# Fitting an antibody to the helices of an amidase

Our target is an amidase from Acidobacteriota, or possibly one domain of it: MDPNLTSPPVTPLAADLLQHVQVLSTTMRIHDLTIDKPEIIEYLRRIAPSKQEIALVHALEVGITEMQARRERRH

Our starting binder is an antibody Fv: VH: EVQLVESGGGLVQPGGSLRLSCAASGYTISEYPINWVRQAPGKGLEWVGWIDSDIGAKTYAADFKRRFTFSLDTSKSTAYLQMNSLRAEDTAVYYCAKQITIIEHYTRVIDVWGQGTLVTVSS VL: DIQLTQSPSSLSASVGDRVTITCSASQDGGKNLNWYQQKPGKAPKVLIYFASSLMSGVPSRFSGSGSGTDFTLTISSLQPEDFATYYCQQNYLVIITFGQGTKVEIK

Structure prediction before any mutation:
């Protein structure tokens, strides 16, 4: 008898992180993220499919740069 | 072979304007960002900014934001740097350079440079 | 903007010497740092990206290391064609900056 063999191996990290964005120590992973924002969709639709991921990362960098600039002005 | 050739440099008086051209060959100019980098005589490299028309983005270094403007004409395979209100300290060799993004880390690399065009701002 | 300070500003070395150039960043940008070589009268050429990755065609005597704020370019055995000025360049976010350069001269 081994009652531990009836227990599923539970790794709650994966279940708790079924949210669509996981931030790790040196990387960020995005899984199955669905975005229903028309302005974002239209922006990316104008961009060649091969560049859409680069454009998304660039938009995040611009946004972060602006948020950091706002923080510096308050400080 | 990918090539970039700058032109339009020359002597201009302080307060004047000048438009530099960057002619691209061997690739479609809109596929990759174009950087502008300058180098004053005997000095180091100074980034002016970049344009990526495919993603609709321009970024200028702070010192140039009010005086310099980037544009791109894909039908002529040419990028432009419009410089206004020129000062003596704008005297430099101006490079245009192609940028790539290495997807694994989204690392931007300036991989192909032109040979530069000299702008001299002097009375 | 991230400021980059290279050290030394210049150095003299002989063919065969091991040369080490450092670059210090004012902010932690991870490994988002590139190295360029510029020979007199020529445009710059990228050697290393992402702190330590060699560009295609760059000789293996060039190597890069570092992360965060402190970075090193090493030339293991200096060759005659390596006398040049070397620049570090950060691309942490959308703003690009260059270090002031390190001139490597023949002794």
């Amino acid at each position: 008898m081994d009652p531990n063999l009836t227990s599923p191996p539970v790794t709650p990290l994966a279940a708790d992180l079924l949210q669509h964005v996981q931030v790790l120590s040196t990387t960020m992973r995005i899984h199955d993220l669905t975005i229903d924002k028309p302005e974002i969709i239209e922006y990316l639709r104008r961009i060649a499919p091969s560049k859409q991921e680069i454009a998304l990362v660039h938009a995040l960098e611009v946004g972060i740069t602006e948020m950091q600039a706002r923080r510096e002005r308050r400080h | 072979e990918v090539q970039l050739v700058e032109s339009g440099g020359g002597l201009v008086q302080p307060g004047g304007s000048l438009r530099l051209s960057c002619a691209a060959s061997g690739y479609t100019i809109s596929e990759y960002p174009i950087n502008w980098v300058r180098q004053a005589p005997g000095k180091g490299l100074e980034w002016v900014g970049w344009i990526d028309s495919d993603i609709g983005a321009k970024t200028y270094a702070a010192d140039f934001k009010r005086r310099f403007t980037f544009s791109l004409d894909t039908s002529k395979s040419t990028a432009y740097l419009q410089m206004n209100s020129l000062r003596a300290e704008d005297t430099a060799v101006y490079y245009c350079a192609k940028q790539i993004t290495i997807i694994e880390h989204y690392t931007r690399v300036i991989d192909v440079w032109g040979q530069g065009t000299l702008v001299t701002v002097s009375s | 903007d991230i400021q980059l300070t290279q050290s030394p500003s210049s150095l003299s070395a002989s063919v065969g010497d091991r040369v080490t150039i450092t670059c210090s960043a004012s902010q932690d940008g991870g490994k988002n740092l590139n190295w360029y070589q510029q020979k007199p009268g020529k445009a710059p050429k990228v050697l290393i990206y992402f702190a330590s990755s060699l560009m295609s065609g760059v000789p293996s005597r060039f190597s890069g290391s570092g992360s965060g704020t402190d970075f090193t370019l090493t030339i293991s055995s200096l060759q005659p064609e390596d006398f040049a000025t070397y620049y570090c360049q950060q691309n942490y976010l959308v703003i690009i900056t260059f270090g002031q350069g390190t001139k490597v001269e023949i002794k």

The site is mostly helical, with nonpolar I47, I54, V57 and V62 among charged K51, E53 and E61. Target residues carry no prefix, while H: and L: mark the antibody's heavy and light chains, each numbered sequentially. Heavy-chain CDR loops reach from Y43 to E61, and CDR-L3 covers E61 to T65. Every structure here is modeled, so take each binding effect as a prediction, not a measurement.

## Design 1

In our computational screen, H:S30Y + H:E31Y + H:I55Y + L:Y92L is predicted to leave binding about unchanged. In CDR-H1, H:Y30 gains hydrogen bonds to A48 and K51, while position 31 loses its own to K51. In CDR-H2, H:Y55 trades packing against I47, A55 and H58 for Y43 and R46. L:L92 stays peripheral. Gains and losses may cancel, and we keep the starting design.

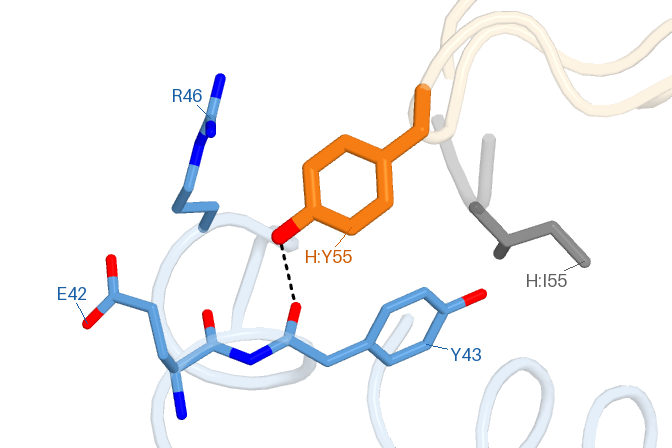
H:I55Y near E42, Y43 and R46, with the old binder laid onto the new pose; old side chains are gray, new ones orange and target residues blue. These views use one predicted model apiece and draw its polar contacts as dashes; the description keeps to bonds found in a majority of the models.

## Design 2

Swap in H:I55T + H:Y106W + L:L93P + L:V94P and we get a far weaker predicted binder. The variant cannot be placed reliably, so we have only the old contacts to go on. All four original residues touch the target, and consecutive prolines could distort CDR-L3, but we cannot single out a cause.

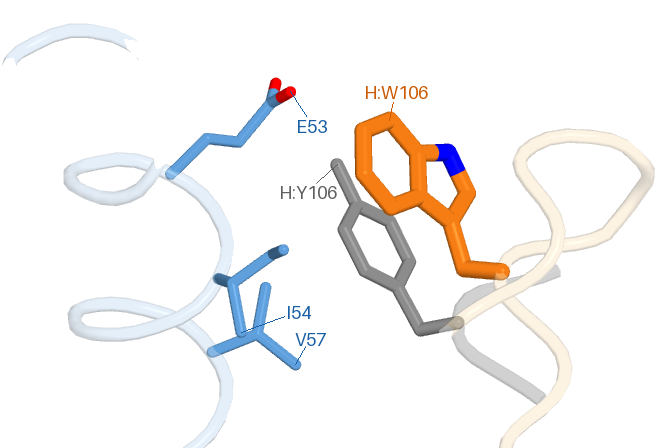
H:Y106W beside E53, I54 and V57, with the variant laid onto the earlier design's pose.

## Design 3

We examine binding for L:L93I + L:V94G, and the prediction is a large loss relative to the starting design. The original CDR-L3 pair rests against E61, V62, I64 and T65. No trustworthy pose emerges for the variant, though glycine plausibly removes packing and loosens the loop.

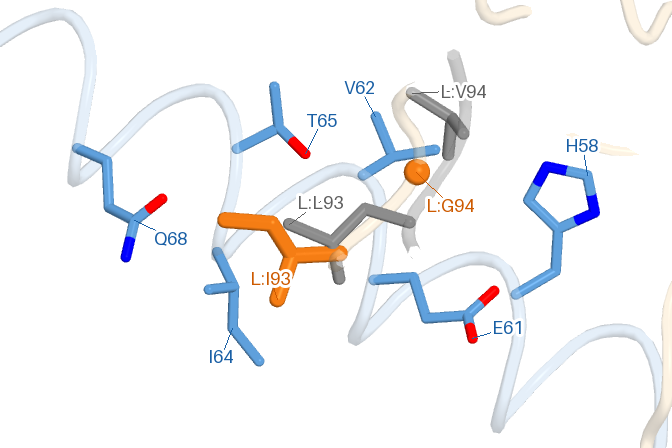
L:L93I + L:V94G with H58, E61, V62, I64, T65 and Q68.

## Design 4

The H:Y106I + L:V94R variant is expected to bind far more weakly than the starting design. Its placement is uncertain. Isoleucine cannot reproduce the hydrogen bond from H:Y106, in CDR-H3, to E53. Arginine might seem a partner for E61, but it may fit poorly where valine meets V62 and T65.

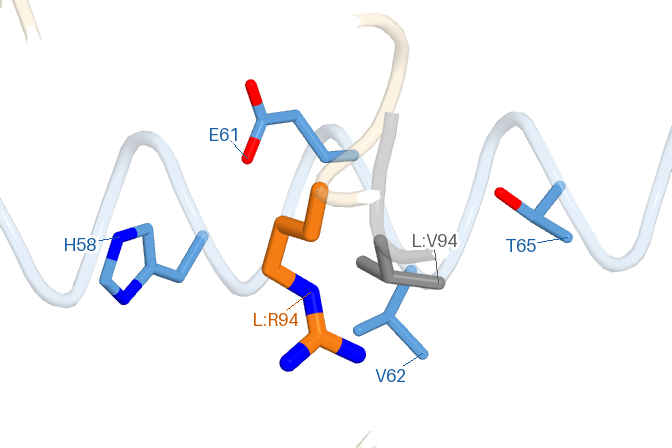
L:V94R near H58, E61, V62 and T65.

## Design 5

For H:D54S + H:K58I, predicted affinity is improved. In CDR-H2, position 54 gives up a salt bridge to K51, and the serine simply lies against that lysine. Heavy-chain position 58 has no lasting target contact before or after. The contacts don't explain the gain. We carry both edits forward in the best design so far.

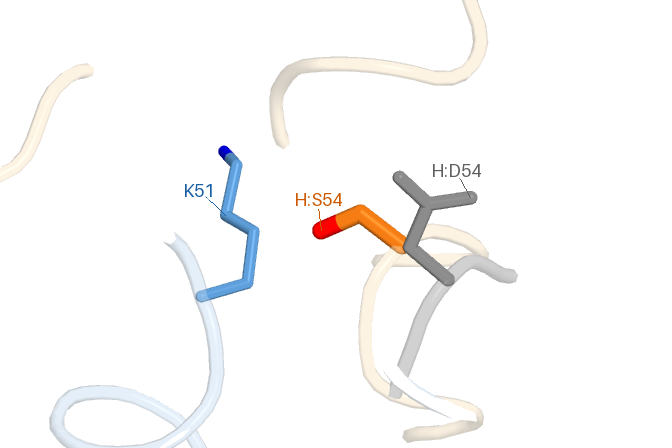
H:D54S beside K51.

## Design 6

Our screen predicts that H:S54D + H:I55M + H:I103P + H:Y106S weakens binding. Salt bridges to K51 return, and H:M55 keeps the backbone hydrogen bond to Y43. But in CDR-H3, H:P103 lets go of I54, while H:S106 loses the bond to E53 and only grazes V57. That lost coverage probably outweighs the recovered charge pairing.

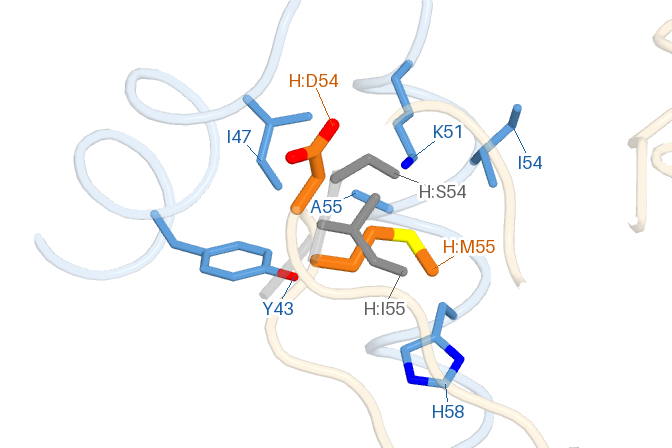
H:I55M + H:S54D among Y43, I47, K51, I54, A55 and H58.

## Design 7

Put in H:Y32I + L:L93I and the modeled binding ends up weaker. Position 32 in CDR-H1 only brushes K51 either way. The clearer change is in CDR-L3, where leucine sits against E61 and I64 but isoleucine hardly reaches the helix. Branching closer to the backbone may be a poorer fit, even with similar hydrophobicity.

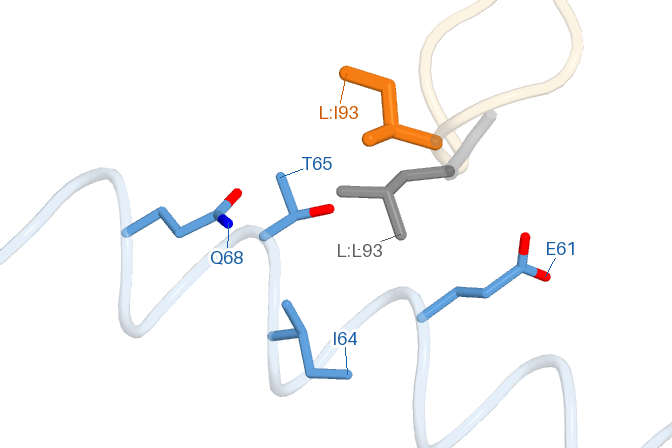
L:L93I near E61, I64, T65 and Q68.

## Design 8

We look at binding for H:I55W + H:T101M, and the computed result is rough parity with the best design so far. H:W55 shifts to Y43, H58, A59 and V62, while H:M101 extends beyond I54 to V57 and H58. However, backbone hydrogen bonds to Y43 and K51 disappear. The larger side chains seem to exchange one set of interactions for another, and neither is kept.

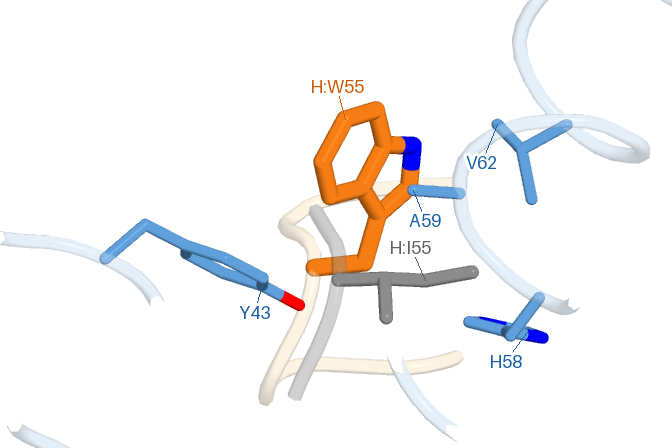
H:I55W with Y43, H58, A59 and V62, the old binder laid onto the new pose.

## Design 9

The H:E31R + H:S54V + H:R108H + L:V94L variant is a far weaker predicted binder than the best design so far. With no dependable pose, we can only suggest reasons. Histidine is shorter than arginine and mostly neutral, so it probably cannot maintain the H:R108 salt bridge to E61. H:R31 could also put positive charge near K51.

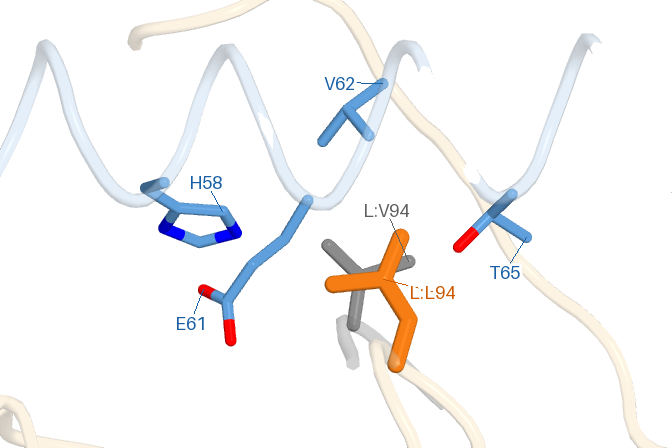
L:V94L near H58, E61, V62 and T65.

## Design 10

For H:Y32N + H:S54R, expected affinity is severely compromised. H:N32 makes no stable contact, and H:R54 leaves K51 to skim Y43 and H58. Next door, H:I55 loses both its backbone hydrogen bond to Y43 and its packing with I47. A long, positive side chain beside K51 may displace the loop, and a new H:E31 salt bridge to that lysine apparently cannot compensate.

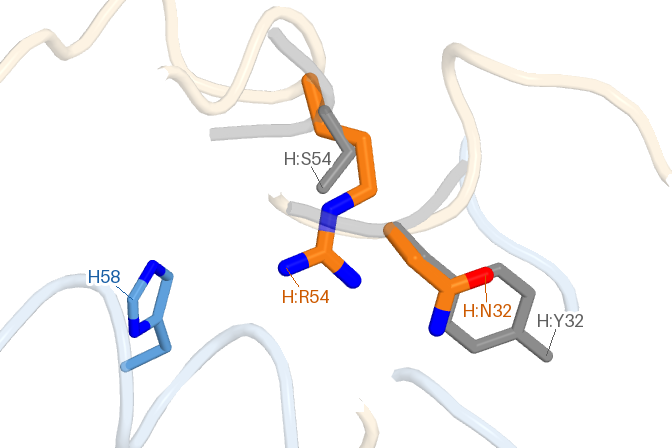
H:S54R + H:Y32N with H58, the old binder laid onto the new pose.

## Design 11

In our screen, H:S54D + L:N32D is predicted to make little difference. Both H:D54 and H:D52 form salt bridges to K51, while position 32 in CDR-L1 stays off the target. Salt bridges must repay the cost of stripping water from their charges, which may be why we see no net benefit. We keep the serine and the asparagine.

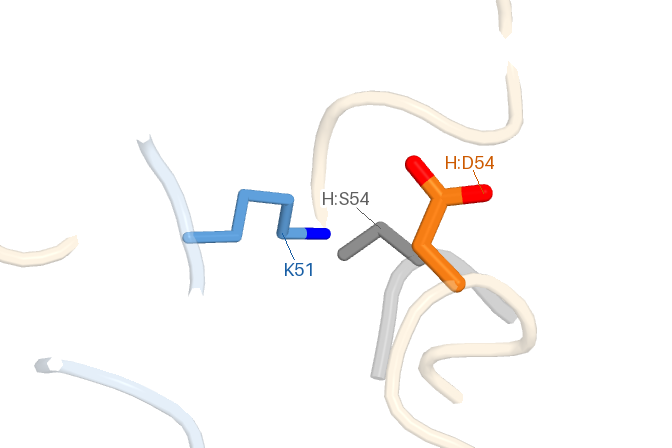
H:S54D beside K51.

## Design 12

Swap in H:G56L and we have a stronger predicted binder. Glycine makes no sustained contact from this CDR-H2 position, whereas leucine settles against Y43 and R46. The tyrosine ring and the arginine's carbon chain both offer surfaces that suit leucine. This new packing seems to outweigh H:I55 losing touch with I47. Here one edit earns the credit, and we carry it forward.

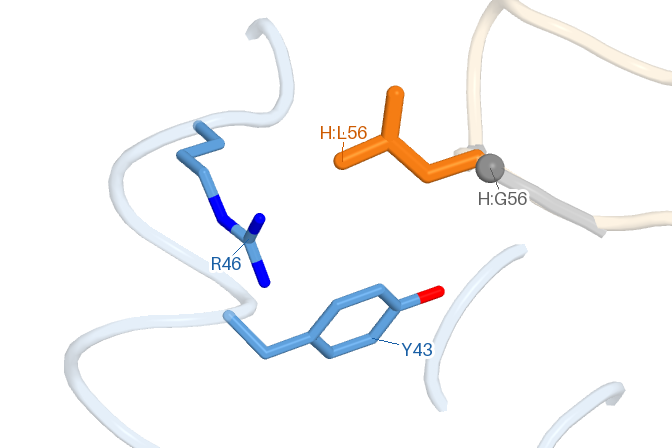
H:G56L beside Y43 and R46.

## Design 13

We examine H:W50L + H:I103L + H:Y106H + L:V94I, and the prediction is a gain over the best design so far. H:L50 gives up tryptophan's contact with H58, while H:L103 stays on I54. H:H106 preserves the hydrogen bond to E53 and lies against I54 and V57. L:I94 keeps valine's packing and adds a backbone hydrogen bond to E61, and H:L56 now reaches I47. We cannot divide up the credit, and all four edits go forward.

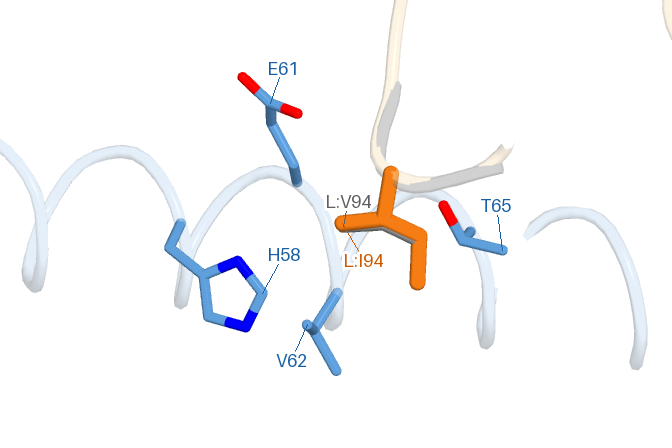
L:V94I near H58, E61, V62 and T65.

## Design 14

The H:S54D + H:L103T + L:G30S + L:I94V variant is expected to bind far more weakly than the best design so far. H:D54 pairs with K51, L:S30 just grazes T26, and L:V94 retains isoleucine's contacts. But the smaller, polar H:T103 loses I54, and so does H:H106. Uncovering that hydrophobic residue is a plausible cause.

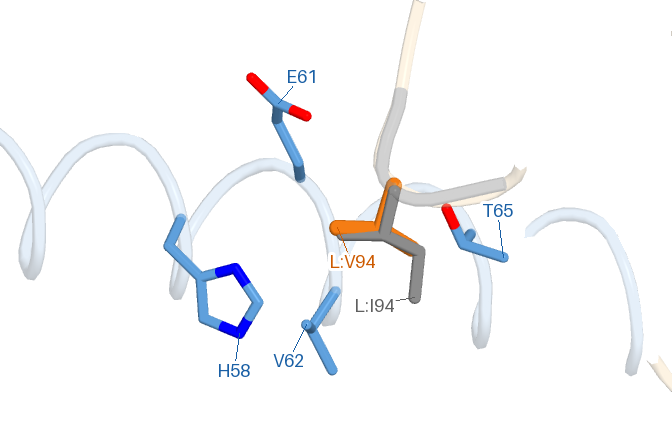
L:I94V near H58, E61, V62 and T65.

## Design 15

For H:S54D + H:L103R + H:H105R + L:I94V, predicted affinity is reduced. Again, H:D54 pairs with K51 and L:V94 holds its contacts, while position 105 in CDR-H3 stays clear of the target. H:R103 replaces packing against I54 with a hydrogen bond to the S50 backbone. A polar link nearby seems a poor substitute for covering I54.

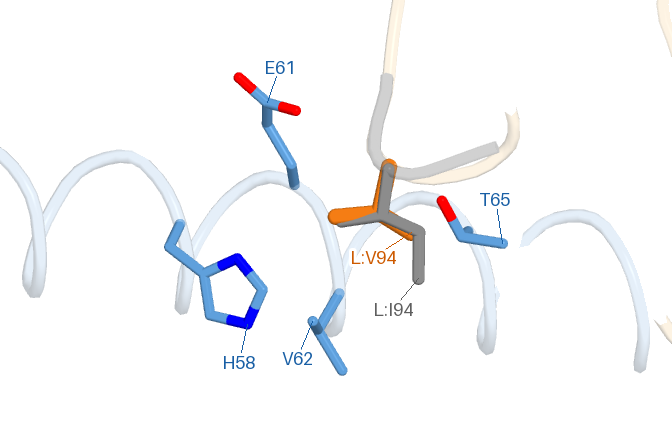
L:I94V with H58, E61, V62 and T65.

## Design 16

Our screen predicts that H:H106L + L:L93R greatly weakens binding. H:L106 still meets V57 but loses I54 and the hydrogen bond to E53. L:R93 bonds to Q68 instead of lying against E61 and I64, and neighboring L:I94 loses its backbone bond to E61. Both loops give something up, so either edit could be responsible.

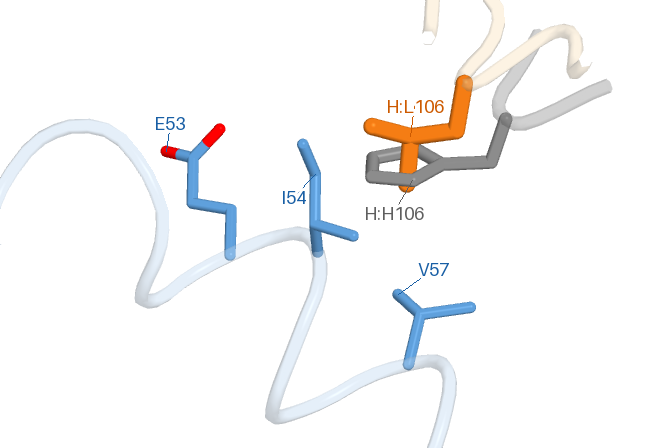
H:H106L beside E53, I54 and V57.

## Design 17

Make L:I94V alone and the antibody is predicted to bind much like the best design so far. Valine loses T65 but keeps the backbone hydrogen bond to E61 and the packing with E61 and V62. This suggests that the other edits drive the outcomes of designs 13 through 15. Isoleucine stays.

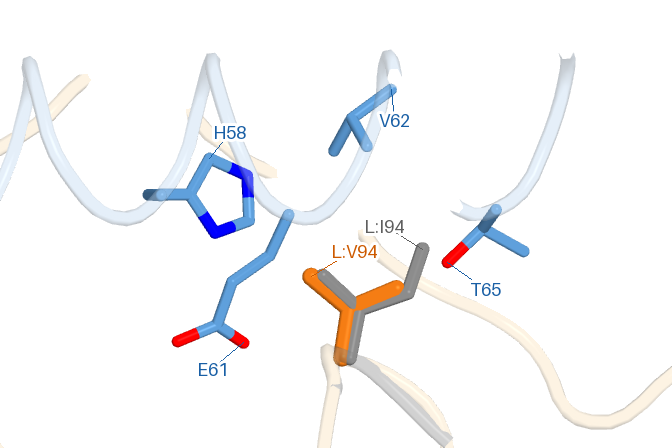
L:I94V beside H58, E61, V62 and T65.

## What this target wants

Our overall best is design 13, predicted to bind far better than the start, with a confidently modeled interface. It carries H:W50L + H:D54S + H:G56L + H:K58I + H:I103L + H:Y106H + L:V94I.

Here is its sequence: VH: EVQLVESGGGLVQPGGSLRLSCAASGYTISEYPINWVRQAPGKGLEWVGLIDSSILAITYAADFKRRFTFSLDTSKSTAYLQMNSLRAEDTAVYYCAKQITILEHHTRVIDVWGQGTLVTVSS VL: DIQLTQSPSSLSASVGDRVTITCSASQDGGKNLNWYQQKPGKAPKVLIYFASSLMSGVPSRFSGSGSGTDFTLTISSLQPEDFATYYCQQNYLIIITFGQGTKVEIK

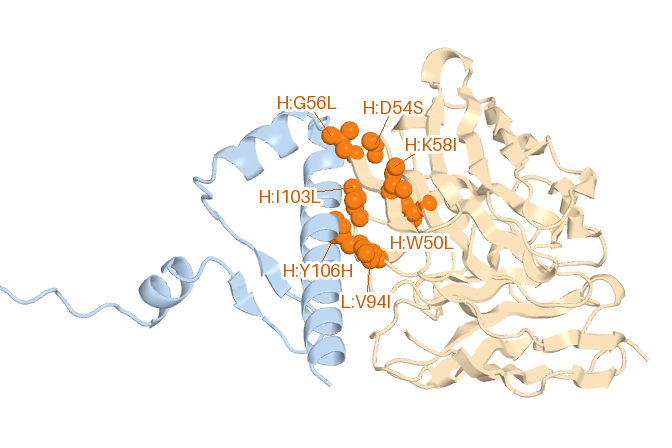
The whole final complex, with the target pale blue, the binder pale orange and side chains that differ from the start as orange spheres.

The predictions favor nonpolar packing along the helices, supported by well-placed polar contacts. In CDR-H2, the clearest case is H:L56 against Y43, R46 and I47, with H:I55 beside it keeping a backbone hydrogen bond to Y43. Near K51, they favor a small residue such as H:S54, and a salt bridge there brings no evident advantage.

In CDR-H3, they favor leucine or isoleucine at position 103 to cover I54, a hydrogen-bonding ring such as histidine or tyrosine at 106 for E53 and V57, and H:R108 paired with E61. In CDR-L3, they favor leucine at 93 and either valine or isoleucine at 94.

The warnings come from combined edits, so they are less certain. The predictions argue against proline or glycine at the CDR-L3 contacts, against uncovering I54, and against arginine in place of H:S54, H:L103, L:L93 or L:I94.